# Side-chain replacements in a minibinder against UPF0235 protein COT77_02130

A histidine projected from a strand of the target, UPF0235 protein COT77_02130, offering a ring that could both pack against side chains and form hydrogen bonds. A helical binder of 74 residues was modelled against this surface. All structures and binding outcomes described here were predicted by computer, not measured.

Target sequence: MKISISVKTNAKNSSIEQISKTHFKIHIKSPPAEGKANGEIIKILSKYLKIPKSRISIIHGTRSREKIVDAS

Starting binder sequence: SLSDEQYIDKYLSIVLEGYEKGLSKEEVVKILNKEDDFRRYKDEFIKALKEFIKYNHDPKLKKFYREVVELVEQ

The predicted pose of the binder on its target:
Amino acid sequence: MKISISVKTNAKNSSIEQISKTHFKIHIKSPPAEGKANGEIIKILSKYLKIPKSRISIIHGTRSREKIVDAS
Amino acid sequence: SLSDEQYIDKYLSIVLEGYEKGLSKEEVVKILNKEDDFRRYKDEFIKALKEFIKYNHDPKLKKFYREVVELVEQ
């Protein structure tokens, strides 16, 4: 399934909130534009959705705070 | 050189940053039309932006994205 996410960086603690059926707000500790930020996002989504990390990919907005993700 | 997806991401970033800075849809599209290779990736860019329109929850951002799509398609 495809979802959109809004990402807030530099958070004290990571968190995820489902805003709608297809939209999530994610807070991550990593600074913006670091290569580790997307890995942290995938890890958070994997735990929340109970889907293996290998089934989660960022489709659009790899370097953006607004992203489209495929979680299948 | 950039991959196809890196070009698409660049154009998506131009739109989002323009929205946040208060640029009009016309100003954003003018910037896009000056970018190298935008014409080549226009259809893929439109498809990507339509996914944000479909899946995002923010009505103001979605409206801006729709306006940009309409202008680019002309």
């Amino acid at each position: 399934m495809k979802i959109s996410i809004s990402v807030k960086t530099n958070a004290k603690n990571s968190s995820i909130e489902q805003i709608s059926k297809t939209h999530f707000k994610i807070h991550i500790k990593s600074p913006p534009a670091e290569g580790k930020a997307n890995g942290e996002i995938i890890k958070i989504l994997s735990k929340y959705l109970k889907i293996p990390k290998s089934r989660i990919s960022i489709i659009h907005g790899t370097r953006s705070r607004e992203k489209i993700v495929d979680a299948s | 050189s950039l991959s196809d997806e890196q070009y698409i991401d660049k154009y998506l970033s131009i739109v989002l940053e323009g929205y946040e800075k208060g640029l009009s849809k016309e100003e954003v599209v003018k910037i896009l039309n000056k970018e190298d290779d935008f014409r080549r990736y226009k259809d893929e860019f439109i498809k990507a932006l339509k996914e944000f329109i479909k899946y995002n929850h923010d009505p103001k951002l979605k409206k801006f994205y729709r306006e940009v799509v309409e202008l680019v398609e002309q």

That histidine, target His60, met Glu5 and Leu12 from the binder's first helix and Ala48, Glu51 and Phe52 from its third. Each trial made replacements in the parent sequence, meaning the best design up to that point. Residues below belong to the binder unless assigned to the target.

1. Leu16 to Ala and Ala48 to Val had little or no expected effect on affinity, and neither was kept. In helix 1, the shorter Ala16 still touched target Glu66 but no longer target Arg65, while Val48 remained against target His60. Asp9 gained contacts with target Thr62 and Arg63, perhaps offsetting losses at Glu51 and Tyr55.

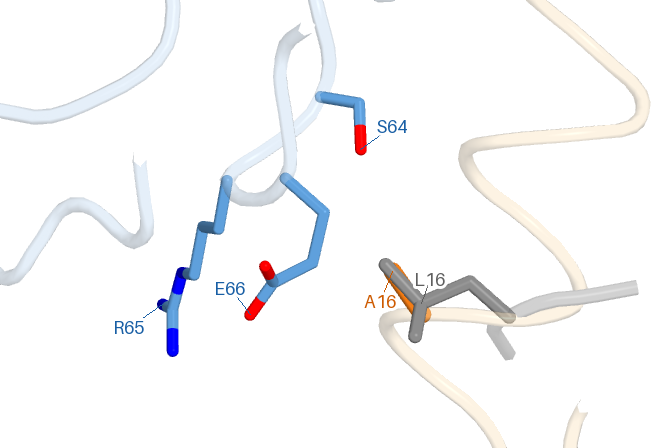
Leu16 to Ala beside target Ser64, Arg65 and Glu66, with the old side chain gray, the new one orange and target residues blue. Each close-up shows one of several predicted models, with close polar atoms joined by dashes; the text follows the consensus of the predictions, so the two can differ.

2. For the variant with Glu5 to Leu, Phe52 to Glu and Tyr55 to Thr, predicted binding weakened greatly, and no reliable pose emerged. Phe52 had rested against target His60, Glu66, Lys67 and Ile68, and Tyr55 against target Lys2, Thr22 and Ile68. Removing both rings probably stripped helix 3 of much of its packing surface.

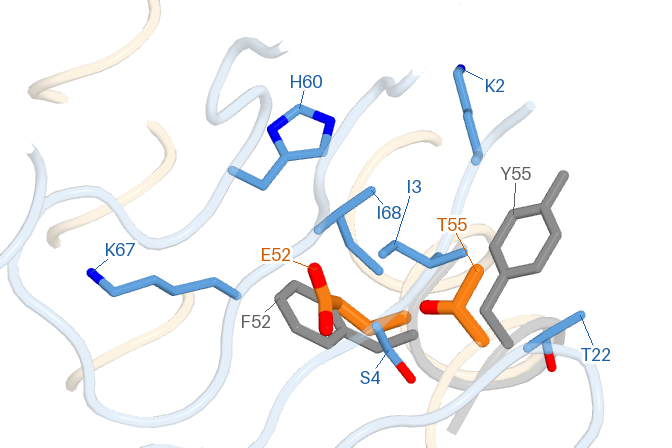
Tyr55 to Thr and Phe52 to Glu, overlaid on the parent pose near target Lys2, His60 and Ile68.

3. With Glu51 to His, Phe52 to Tyr and His57 to Gln, binding was expected to fall far below that of the parent sequence. The binder could not be placed with confidence. Losing the salt bridge from Glu51 to target Lys2, adding a hydroxyl at position 52, or removing the His57 ring from target Ile19 and His23 could each have contributed.

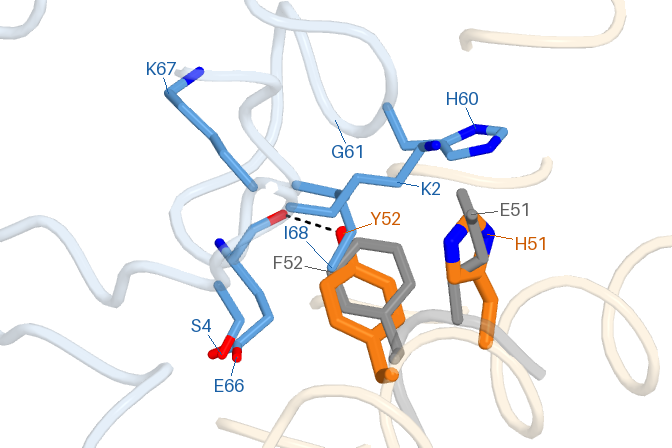
Phe52 to Tyr and Glu51 to His near target Lys2, His60 and Ile68.

4. The predicted effect of Glu51 to Asp with Tyr55 to Glu was strongly detrimental, and the pose became uncertain. Position 51 kept its charge, whereas position 55 exchanged an aromatic ring for a carboxylate, plausibly a poor neighbour for the nonpolar target Ile68.

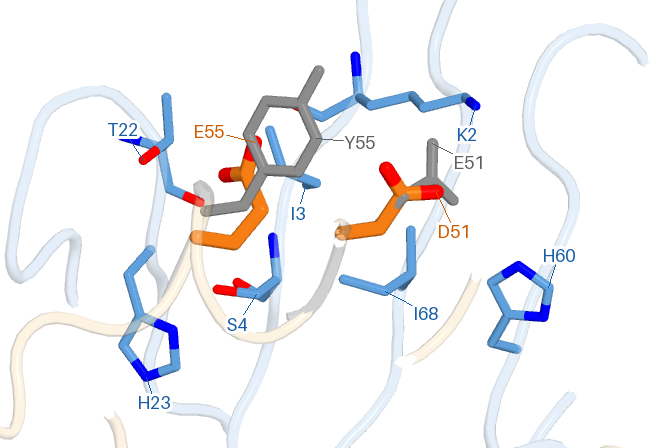
Tyr55 to Glu and Glu51 to Asp, overlaid on the parent pose near target Lys2, Thr22 and Ile68.

5. For Leu12 to Ala, Phe52 to Leu and His57 to Tyr, computed binding strength shrank sharply, leaving no dependable complex. Leu12 and Phe52 had both leaned on target His60, so smaller side chains may have left it poorly covered. The share due to Tyr57 could not be separated.

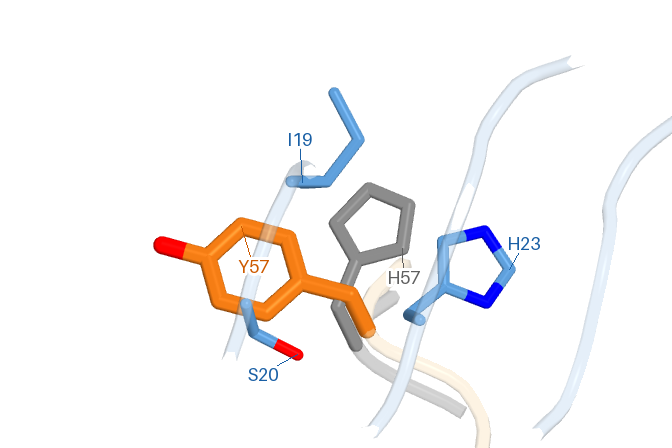
His57 to Tyr beside target Ile19, Ser20 and His23.

6. Once Leu12 to Lys and Asp36 to Leu were introduced, binding was expected to decrease steeply, and the binder found no convincing position. Asp36, in a loop, had lacked a steady target partner. Suspicion therefore fell on the charge placed where Leu12 had met target His60, although an effect on the loop remained possible.

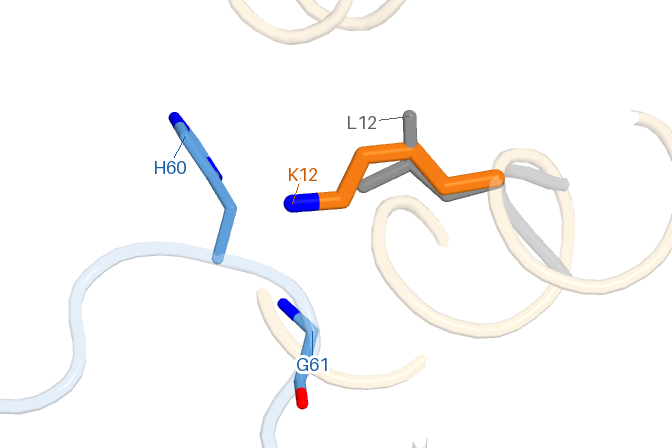
Leu12 to Lys, overlaid on the parent pose near target His60 and Gly61.

7. The modelled effect of Asp36 to Glu, Asp37 to Asn and Asn56 to His was strongly beneficial, and this variant replaced the starting design as the parent sequence. In the loop after helix 3, His56 preserved the hydrogen bond to target Glu66 and packed against target His23, though a backbone hydrogen bond to target Ser4 disappeared. A ring able to both pack and bond plausibly suited this spot. Positions 36 and 37 still made no lasting target contact, but could have helped indirectly.

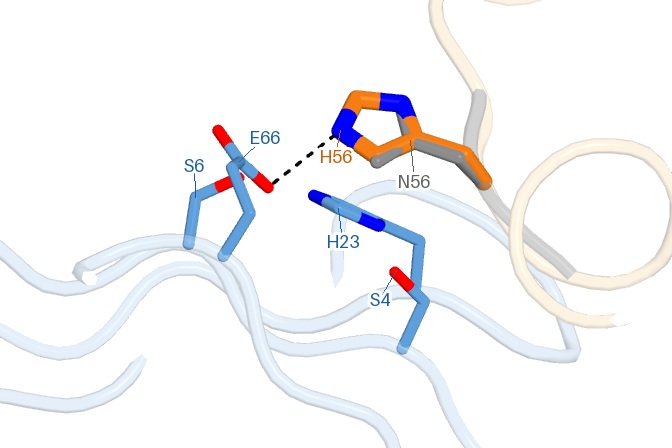
Asn56 to His among target Ser4, Ser6, His23 and Glu66.

8. For Asp9 to Asn, Ala48 to Asn and Phe52 to Val, predicted binding dropped greatly, with no trustworthy pose. Asp9 had lain against target Gly61, and Ala48 against target His60. Valine probably could not span the patch covered by Phe52, although either new amide might also have interfered.

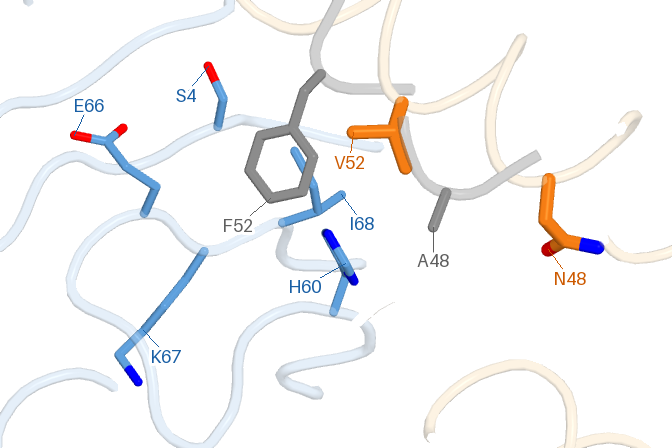
Phe52 to Val and Ala48 to Asn near target His60, Glu66 and Ile68.

9. With Glu5 to Asp and Leu16 to Thr, binding was expected to be much weaker than in the parent sequence. Glu5, which only grazed target Ile59 in that model, lost this contact when shortened. Thr16 reached target Glu66 but not target Arg65. Ala16 had lost the same packing in trial 1 without an overall penalty, so the contacts explained the decline poorly.

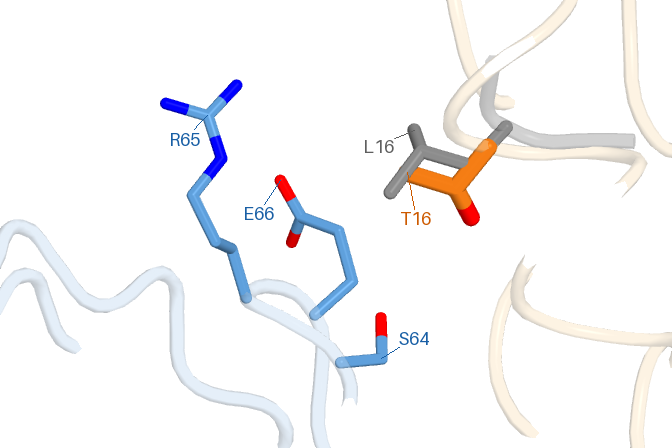
Leu16 to Thr beside target Ser64, Arg65 and Glu66.

10. Tyr55 to Gln with His57 to Ile was highly detrimental to predicted affinity, and the binder's placement was unresolved. Glutamine lacked the broad face that Tyr55 had presented to target Lys2, Thr22 and Ile68, and an isoleucine side chain could not hydrogen-bond to target His23. Either loss may have mattered.

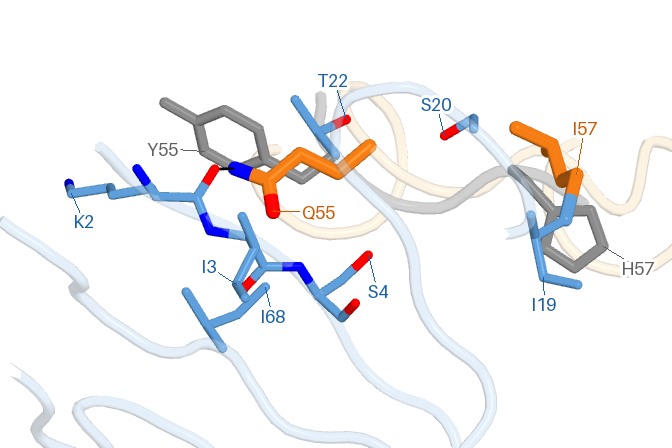
Tyr55 to Gln and His57 to Ile near target Lys2, Ile19 and Thr22.

11. For Glu20 to Asp with Glu51 to Asp, predicted binding strength grew, and both replacements entered the parent sequence. The shorter acids kept their salt bridges, Asp20 to target Arg65 and Asp51 to target Lys2, although position 51 lost its hydrogen bond to target His60. Elsewhere, Asp9 bonded to target Thr62, Leu12 met target His60, and His56 met target Ser4. Shorter bridges may have let the helices settle closer. In hindsight, Glu55 was the likelier liability in trial 4.

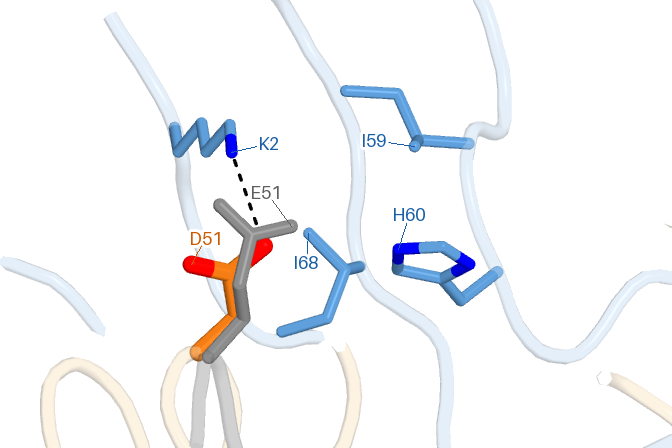
Glu51 to Asp near target Lys2, His60 and Ile68.

12. Once Glu5 to Ile, Leu16 to Gln and Ala48 to Ile were made, binding was expected to decrease greatly. Ile5 could not hydrogen-bond to target His60 as Glu5 had, while Gln16 and Ile48 retained their packing partners. Asp51 stopped packing against target Lys2, and Asp9 lost a bond to target Thr62, suggesting that the binder had shifted.

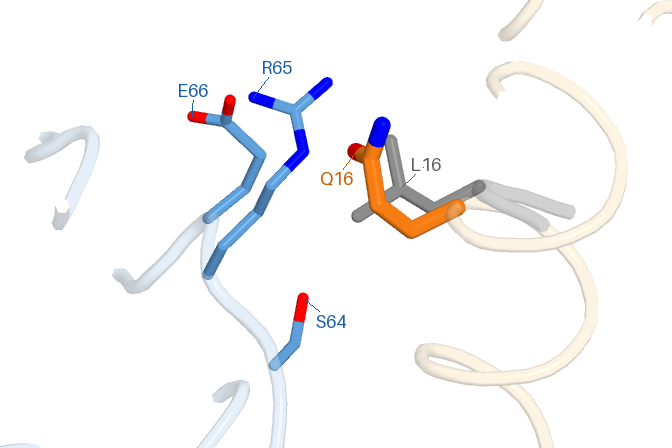
Leu16 to Gln beside target Ser64, Arg65 and Glu66.

13. The computed effect of Glu5 to Lys with Ala48 to Ile was severely detrimental. Lys5 gave up the bond to target His60 and merely brushed target Ile58, Ile59 and Thr62. Ile48 still touched target His60, but Asp9, Leu12 and Asp51 lost packing. As in trial 12, either the missing acid or the added bulk could have been responsible.

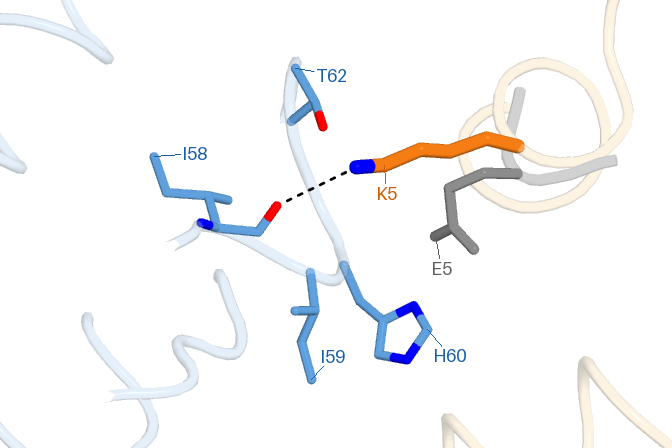
Glu5 to Lys near target Ile58, Ile59, His60 and Thr62.

14. For Phe52 to Asn with His56 to Lys, modelled binding diminished drastically, and no credible arrangement remained. A small amide was probably a poor substitute for the phenyl ring on target His60 and Ile68. Lysine might have paired with target Glu66, but lacked the ring that had rested on target Ser4 and His23.

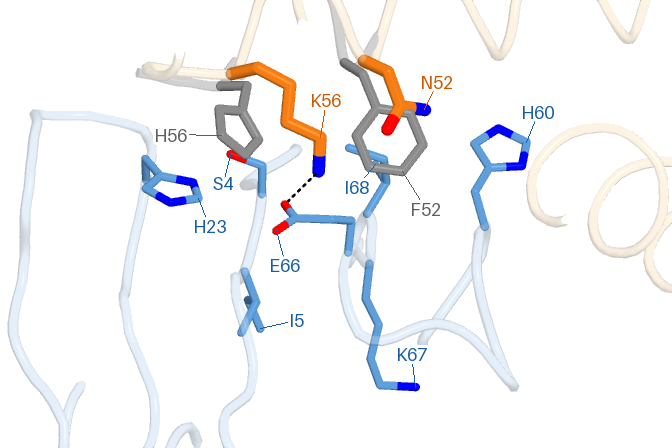
His56 to Lys and Phe52 to Asn near target His23, His60, Glu66 and Ile68.

15. With Asp51 to Glu, His56 to Ser and His57 to Tyr, binding was expected to decrease relative to the parent sequence. Glu51 regained its bond to target His60, and Tyr57 added packing on target Ser20 but lost the backbone bond to target His23. Ser56 made only a backbone bond to target Ser4, reaching neither target His23 nor target Glu66. The losses apparently outweighed the gains.

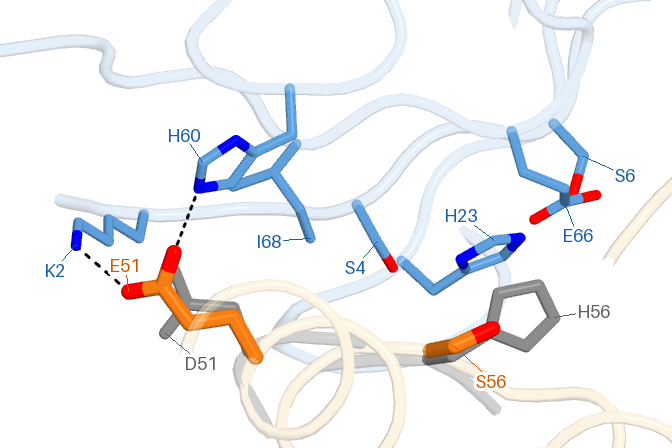
Asp51 to Glu and His56 to Ser near target Lys2, Ser4, His23 and Glu66.

16. Asp9 to Gly with Asp51 to Asn had a large detrimental effect on predicted affinity, leaving the pose in doubt. Asp9 had hydrogen-bonded to the backbone of target Gly61 and Thr62. Glycine removed that side chain and may have loosened helix 1, while neutral Asn51 could not form a salt bridge with target Lys2.

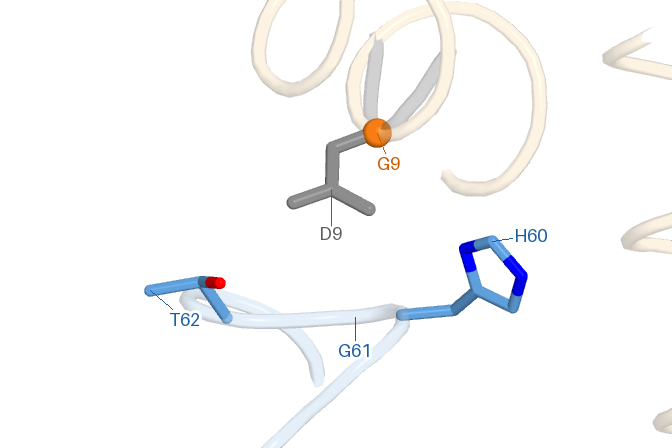
Asp9 to Gly, overlaid on the parent pose near target His60, Gly61 and Thr62.

The best design came from trial 11 and carried Glu20 to Asp, Asp36 to Glu, Asp37 to Asn, Glu51 to Asp and Asn56 to His. It was predicted to bind far better than the starting design, through a confidently modelled interface.

Final binder sequence: SLSDEQYIDKYLSIVLEGYDKGLSKEEVVKILNKEENFRRYKDEFIKALKDFIKYHHDPKLKKFYREVVELVEQ

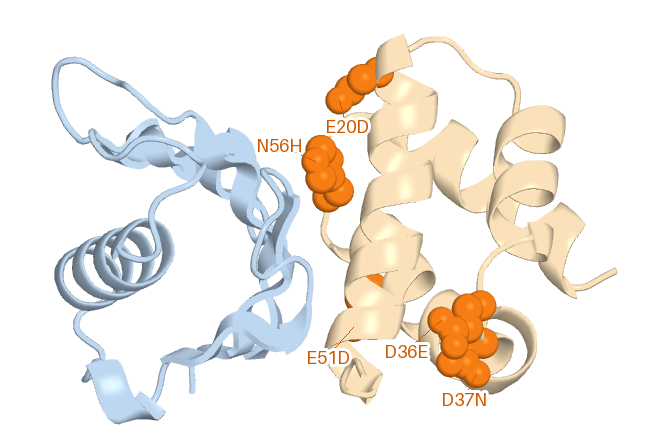
The final complex, with the target pale blue, the binder pale orange and side chains that differ from the start as orange spheres.

Overall, the predictions favored a cluster of rings flanked by acids. Phe52 covered target His60 and the strand from target Glu66 to Ile68, Tyr55 lay against target Lys2 and Thr22, and His56 and His57 met target His23, with His56 also bonding to target Glu66. Short acids at positions 20 and 51 paired with target Arg65 and Lys2, while Glu5 reached target His60 and Asp9 held the adjoining target loop. Leu12, Leu16 and a small residue at position 48 supplied nonpolar packing, with Ala16 and Val48 tolerated together.

The predictions disfavored every variant that replaced Phe52, Tyr55, His57, Glu5, Asp9 or Leu12, removed the acid at position 51, made position 16 polar, or put isoleucine at position 48. Because replacements always came in groups, these preferences remained inferences about the individual positions.